# Editing a minibinder against a DUF4440 protein

The target is a DUF4440 domain-containing protein from Bacteroidota. Its binding site is a face of β-strands bordered by loops and a short helical stretch.

Target sequence: MKTLGFLCVTLLLFVSTVTAQNTVSPEDQSKIKQLIADETRAFYAKDYETWMTLYRQTPQTYFAQYEKGQLIVKDGWDALSSWATTWFNEGKKGAKPTFAREKTNFRKVNPTYVWVTFKQIKTLDGKKETSQELRIVELIKGEWKMVNHTSMPASTSSVKEELPISEKDKKPSAKSEKKQK

Starting minibinder, 64 residues: MSRKLIRDLAFVFVDVFGRDGLNPAEITQWLLAMFGPEVTPEDLAEFEREVRKVYREKFPGRPV

A model of the two together, with the target as the first chain:
């Protein structure tokens, strides 16, 4: 009777140890989330010195985002850092946006190379802007560094911004089905 | 998804993942990872067409 109880406990312990090796650890997830937050904060604080330290500074580094409805792309650290210096020097300090990040997903490509996707909500002066985000981060000498920063508008935000919004019961008759684009 | 967004995503995809040739499985996986619940089969088909178009423009003469 007693020997059967010990065997069941032993088997349960074996099953629990196998699944942890292929995921990003909670400690690394926390460090990577901090890197993502620090990069964005430094960018909007116009803190070039901090911002540049968060990046892998090589030709493989990539940056893409929308500005005023146009995709900007900086392919390689030289292009990115040159643009960033000019942009930071041309900007002036103002109200800082806040950010919320939802549905963060980590995909471990290998132990030192991780894809991160998330929905980002930027709030500035009470106005919200939603984007779909990719980061690629690499562990270099014990520190996670940004390799790819890609920010794209969310499709639902584009549709919502183009449609009129009525606060009343709408009684428009017939044009509704294609307006869902 | 709008056509402009799909074209811009295809441009980025080729820059990031296409330099050593296209991997068809990555085309689908990438769009789904970025936009998952909002991606339709029509969006996937249009994205794949745009990726191949951008690739041919950027790397003329290479096999697709």
């Amino acid at each position: 009777m007693k020997t059967l109880g010990f065997l069941c406990v032993t088997l349960l312990l074996f099953v629990s140890t196998v699944t942890a090796q292929n995921t990003v650890s909670p400690e690394d997830q926390s460090k990577i989330k901090q890197l993502i937050a620090d990069e964005t904060r430094a960018f909007y604080a116009k803190d070039y010195e901090t911002w540049m330290t968060l990046y892998r500074q090589t030709p493989q580094t990539y940056f893409a985002q929308y500005e005023k409805g146009q995709l900007i792309v900086k392919d390689g650290w030289d292009a990115l850092s040159s643009w960033a210096t000019t942009w930071f020097n041309e900007g002036k300090k103002g109200a800082k946006p806040t950010f919320a990040r939802e549905k963060t997903n980590f995909r471990k490509v290998n132990p030192t190379y991780v894809w991160v996707t998330f929905k980002q909500i930027k709030t500035l002066d009470g106005k919200k802007e939603t984007s779909q985000e990719l980061r690629i981060v690499e562990l270099i000498k014990g520190e996670w560094k940004m390799v790819n920063h890609t920010s794209m508008p969310a499709s639902t935000s584009s549709v919502k911004e183009e449609l009129p919004i009525s606060e009343k019961d709408k009684k428009p008759s017939a044009k509704s089905e294609k307006k869902q684009k | 998804m709008s056509r402009k967004l799909i074209r811009d995503l295809a441009f980025v995809f080729v820059d990031v993942f296409g330099r050593d040739g296209l991997n068809p499985a990555e085309i689908t996986q990438w769009l789904l990872a970025m936009f998952g619940p909002e991606v339709t089969p029509e969006d996937l088909a249009e994205f794949e067409r745009e990726v191949r178009k951008v690739y041919r423009e950027k790397f003329p003469g290479r096999p697709v």

All structures and outcomes here were computed by structure prediction, and none was measured in an assay. Each design was made by editing the best binder so far, called the template, and was compared with it.

## E26L

Binder E26, in helix 2, had no steady contact with the target. With E26L in place, predicted binding fell sharply. No reliable pose emerged, and the contacts did not explain why.

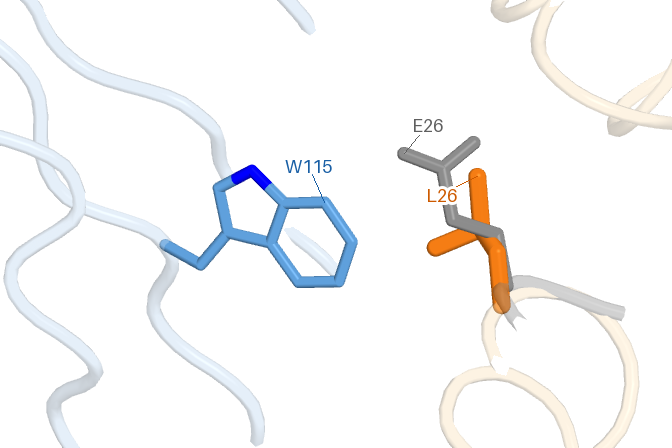
E26L overlaid on the template's pose near target W115, with the old side chain gray, the new one orange and target residues blue. Each close-up shows one of several predicted models, with close polar atoms joined by dashes; some don't hold up in repeat predictions, and the text doesn't count them.

## A33R, F35W and E38M

In helix 2, A33 grazed target T117, F35 lay against target Q132, and E38 hydrogen-bonded to target S155. Next to the template, this variant was predicted to bind far worse. Its placement was uncertain; added bulk or the loss of a polar partner for S155 could have been responsible.

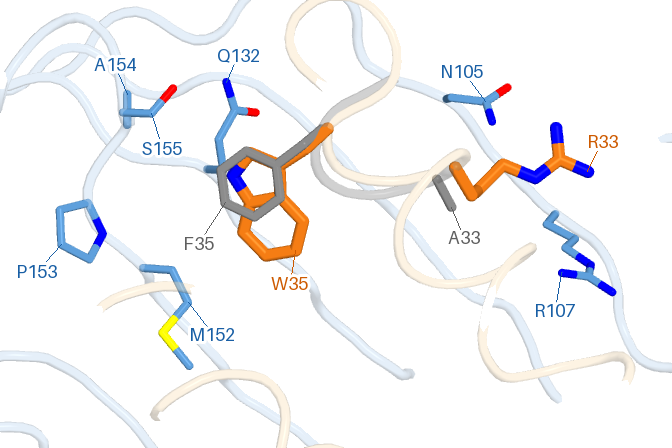
F35W and A33R overlaid on the template's pose near target R107, Q132 and M152.

## R19K, Q29Y and F35L

Binder loop residue R19 formed a salt bridge with target D75, Q29 hydrogen-bonded to target R107, and F35 met target Q132. Introduced together, these edits severely compromised predicted affinity. Without a dependable pose, the loss could not be traced to any one of them.

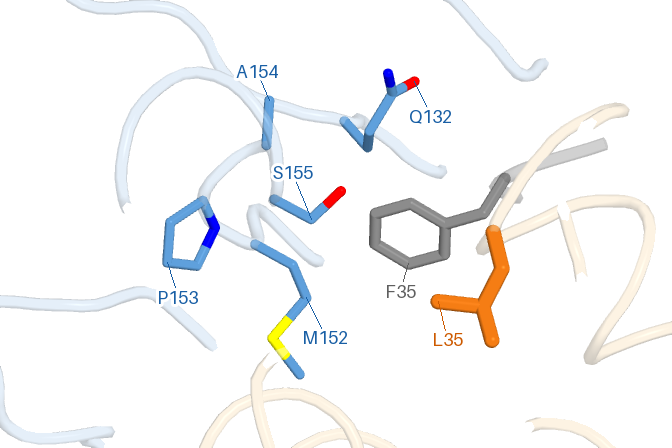
F35L overlaid on the template's pose near target Q132 and M152.

## K4E and D8E

In helix 1, K4 brushed target Y66 and G69, while D8 touched target L71 and hydrogen-bonded to Y66. Under K4E and D8E, modelled binding was much worse. The binder found no convincing position, perhaps because of the reversed charge or the longer acid.

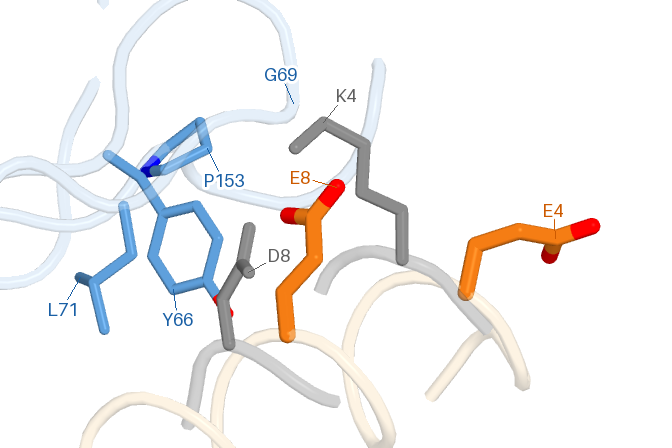
D8E and K4E beside target Y66, G69 and L71.

## K4V, V12W and E38Y

K4 lay at the edge of the site, V12 rested on target Y62 and M152, and E38 bonded to target S155. These edits greatly compromised expected affinity. No pose was trustworthy, though tryptophan may have been too large for valine's place against the strands.

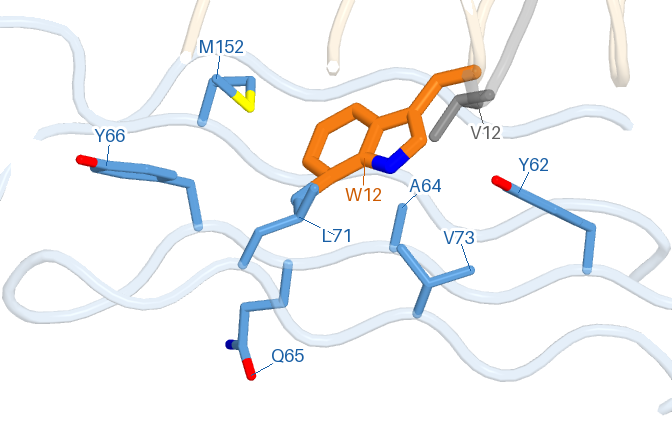
V12W among target Y62, L71 and M152.

## D8S, L9K and V16A

Along helix 1, D8 contacted target Y66 and L71, L9 met target M152, and V16 met target Y62. With these edits in place, predicted binding dropped steeply. The complex was poorly defined, plausibly because the helix had shortened two contacting side chains and put a charge in place of leucine.

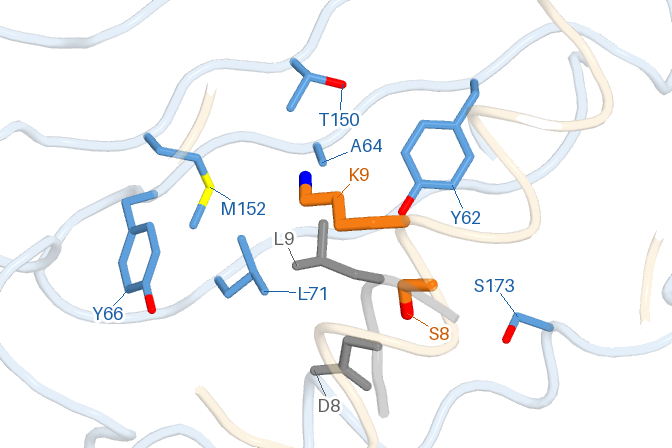
D8S and L9K near target Y66, L71 and M152.

## F35A

The ring of binder F35 lay against target Q132. The F35A variant was predicted to bind about as well as the template, which was retained. The pose shifted and alanine made no lasting contact, suggesting that the ring had contributed little in this setting.

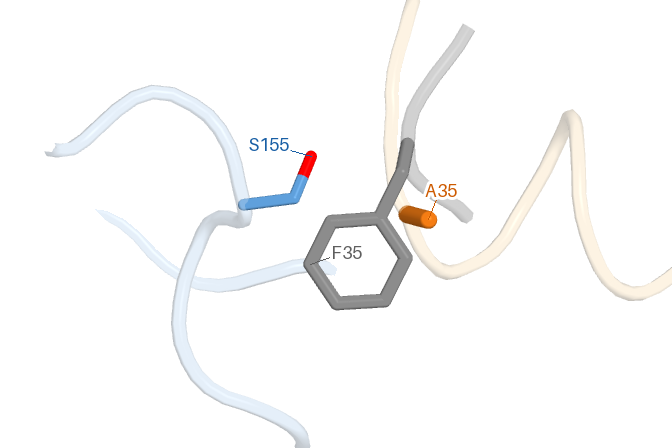
F35A near target S155, with the old binder overlaid on the new pose.

## L5I and R19F

L5, in helix 1, lightly touched target Y66, M152, P153 and S155, and R19 paired with target D75. Introduced together, L5I and R19F lowered predicted affinity. In a shifted pose, I5 reached target T156, but F19 found no steady partner and binder Q29 lost its bond to target R107. The lost polar contacts may have outweighed the new packing.

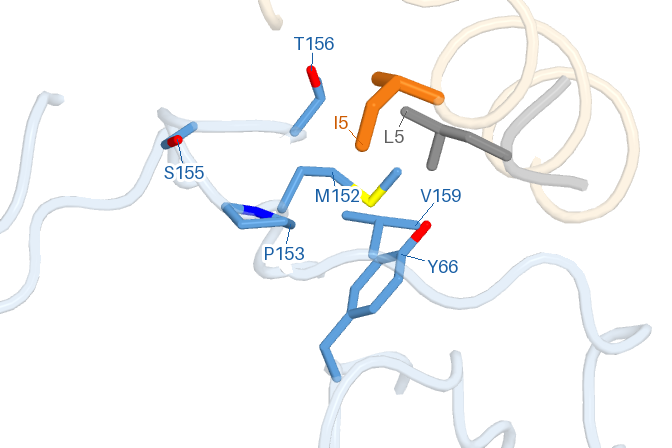
L5I near target M152, P153 and T156.

## F13V

Binder F13, in helix 1, made no steady target contact. Under F13V, modelled binding was better, and this design became the template. V13 only grazed target M152, but the binder moved: V12 gained contact with target A64, V16 with N148, and F17 with L134. Binder D15 drew away from the like-charged target D75, although F11 left target V73 and Q29 lost its bond to target R107. The smaller side chain probably helped indirectly, by letting helix 1 settle differently.

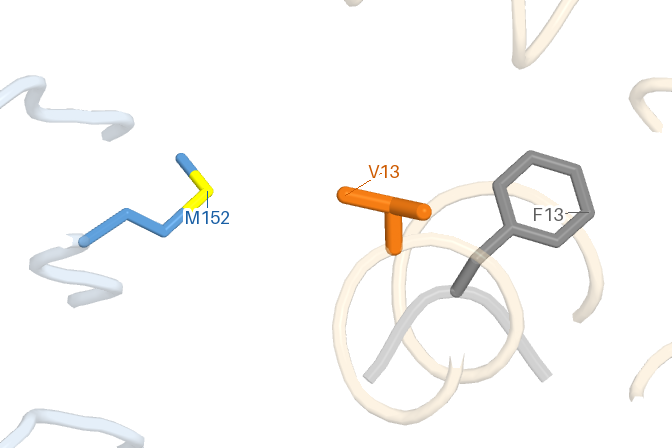
F13V beside target M152.

## E26L, F35Y and P37G

In helix 2, E26 and P37 had no stable partners, while F35 touched target Q132 and M152. These edits compromised predicted affinity. L26 reached target W115, G37 stayed out of contact, and Y35 hydrogen-bonded to the backbone of target P153. However, the shifted pose undid the contacts of V12 with target A64 and F17 with target L134, and returned D15 toward target D75, which may have cancelled the gains.

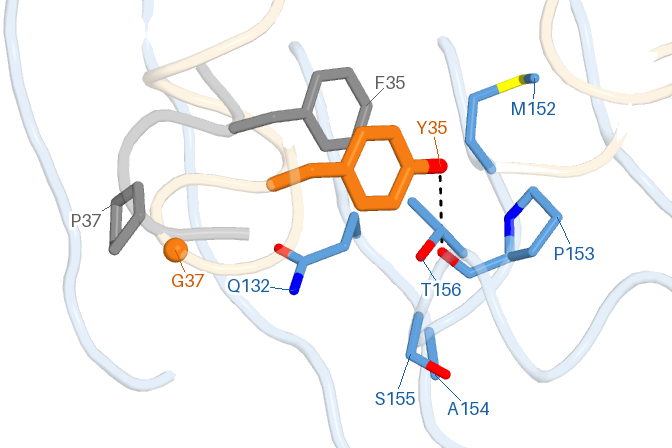
F35Y and P37G near target Q132, P153 and T156, with the old binder overlaid on the new pose.

## V16T and F59Y

V16 nestled against target Y62, L134 and N148, whereas binder loop residue F59 had no steady contact. With both edits in place, predicted binding fell. T16 hydrogen-bonded to N148, and Y59 remained unengaged. As the pose moved, binder R19 left target Y62 and binder D20 left target W115, losses that may explain the decline.

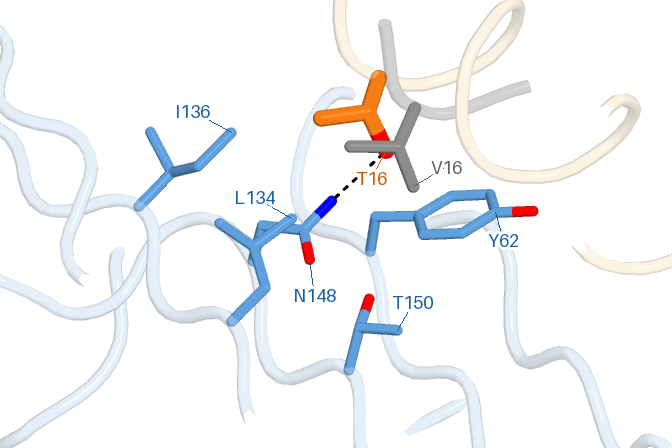
V16T among target Y62, L134 and N148.

## E26L with V13 present

Binder E26 still had no regular partner on the target. Next to the template, the E26L variant was predicted to bind far worse. It again lacked a reliable pose, so glutamate may have served the binder's own fold or polar surface.

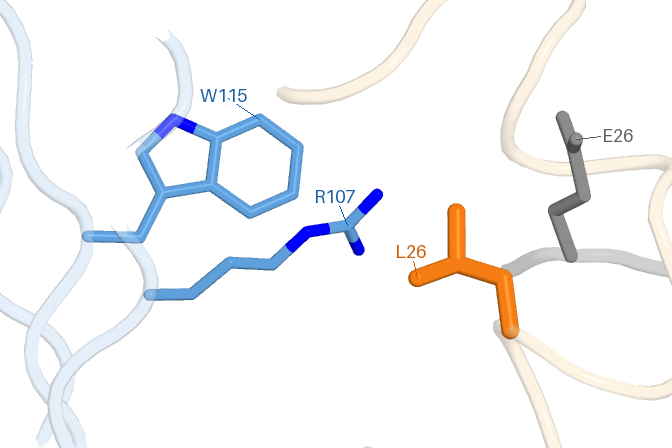
E26L overlaid on the template's pose near target R107 and W115.

## V16T, W30F and F35Y

V16 touched target Y62, L134 and N148. In helix 2, W30 covered target R107, W115 and T117, and F35 met target Q132 and M152. Introduced together, the edits improved predicted affinity, and all three entered the template.

T16 bonded to N148, and the smaller F30 lay against W115 and L134. Y35 contacted target Q132, S155 and T156 and bonded to the backbone of P153. In the shifted pose, binder R3 engaged target E161, while D8 lost its bond to target Y66. V16T and F35Y had each appeared in weaker designs, so W30F or the combination may have made the difference.

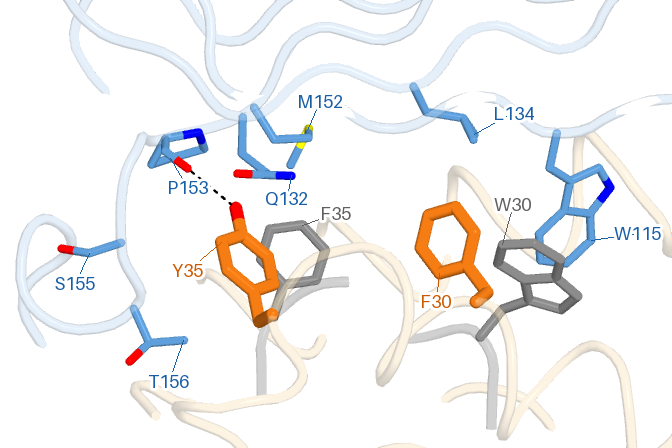
F35Y and W30F near target W115, L134, Q132 and P153.

## Y35F

Binder Y35 touched target Q132, S155 and T156 and hydrogen-bonded to the P153 backbone. Under Y35F, modelled binding was far worse. The ring still met Q132 and S155, but the bond and the T156 contact vanished, and binder M1 and R3 let go of the target. Since only a hydroxyl was removed, that group probably anchored this pose.

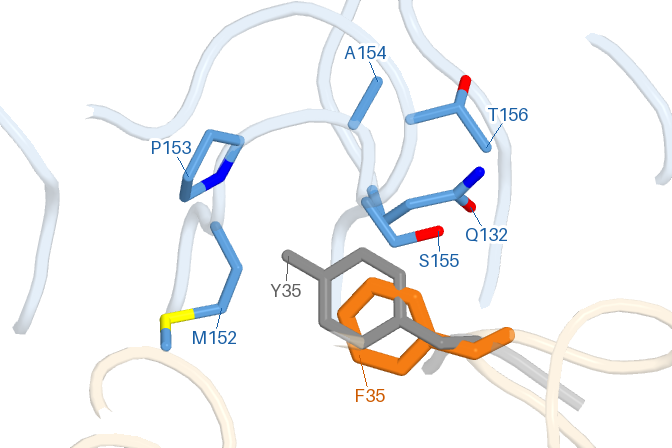
Y35F beside target Q132, P153 and S155.

## L5W, D8S and V12L

In helix 1, L5 touched target P153, T156 and V159, D8 met target Y66 and L71, and V12 met target L71 and T150. The edits strongly compromised predicted affinity. W5 and L12 both reached target M152, but S8 left its partners, and binder R3 and K4 lost their hydrogen bonds. The larger side chains may have displaced the helix.

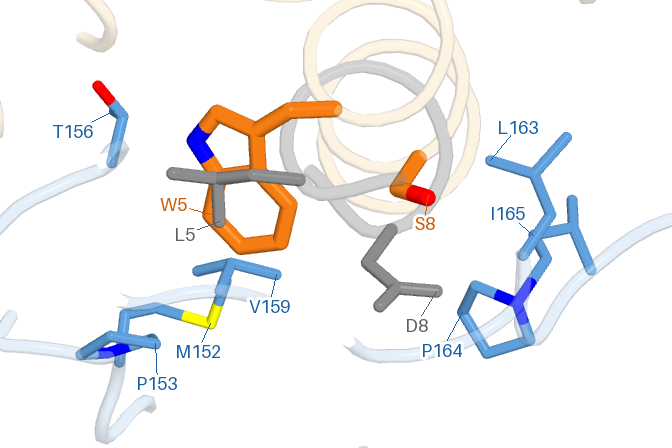
L5W and D8S near target M152, P153, V159 and L163.

## R3K, D15W and E26F

R3 held target E161 through a backbone hydrogen bond, D15 bonded to target Y62 close to D75, and E26 skimmed target W115. With these edits in place, expected binding fell. K3 kept the backbone bond, W15 lay against Y62 and D75, and F26 met W115. The added aromatic contact apparently did not repay the loss of the Y62 bond or of glutamate at position 26.

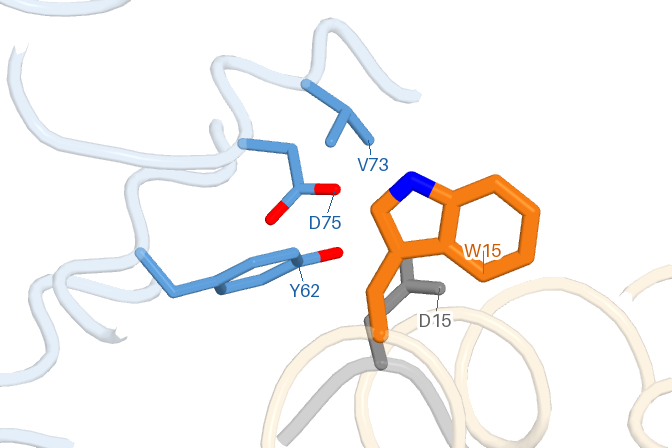
D15W beside target Y62, V73 and D75.

## F11Q and Q29D

F11, in helix 1, scarcely reached target Y62 and L71, while Q29, in helix 2, rested against target R107 and W115. This variant was predicted to bind better than the template and replaced it. Q11 settled against L71, D29 formed a salt bridge with R107, and binder D8 regained its bond to target Y66. Charge pairing offered a likely reason, although neither edit was tested alone.

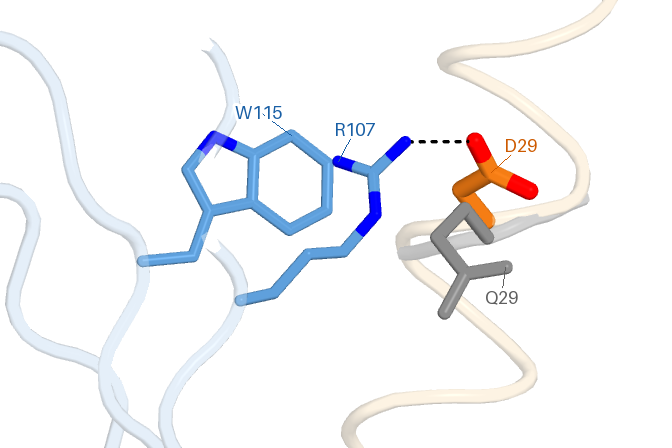
Q29D beside target R107 and W115.

## T16D

Binder T16 hydrogen-bonded to target N148. Introduced into the binder, T16D roughly conserved predicted affinity and was not carried forward. D16 kept the bond and touched target Y62, and binder R19 gained a bond to the target Q60 backbone. Binder S2 and V12 each lost a contact, so the changes seemingly balanced.

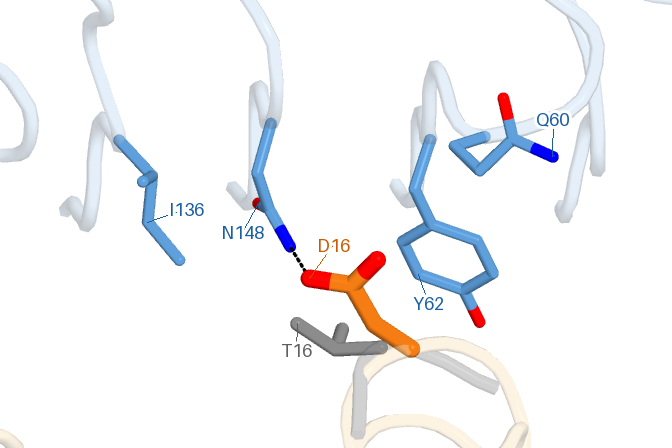
T16D among target Y62, I136 and N148.

## What the target wants from a binder

The best design carried F11Q, F13V, V16T, Q29D, W30F and F35Y. It had a confidently modelled interface and was predicted to bind far better than the starting binder.

Final sequence: MSRKLIRDLAQVVVDTFGRDGLNPAEITDFLLAMYGPEVTPEDLAEFEREVRKVYREKFPGRPV

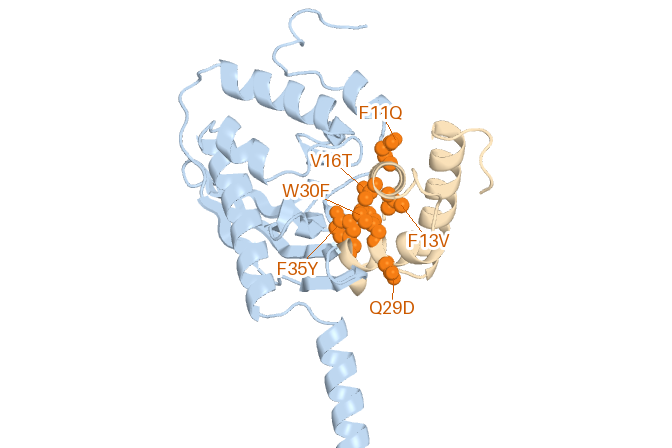
The final complex, with the target pale blue, the binder pale orange and side chains that differ from the start as orange spheres.

The predictions most clearly favored a small side chain at binder position 13 and, in the final pose, tyrosine at 35 to bond with the target P153 backbone. With less direct evidence, they favored phenylalanine at 30 against target W115 and L134, an acid at 29 facing target R107, and glutamine at 11. At 16, threonine and aspartate served equally as partners for target N148.

The rest of the interface relied on binder L5, L9, V12, F17 and M34 for nonpolar packing, and on D8, D15 and E38 for hydrogen bonds to target Y66, Y62 and T156. The predictions disfavored leucine at 26 and removal of the Y35 hydroxyl. Designs that enlarged V12 or replaced D8 also fared poorly, though always alongside other edits.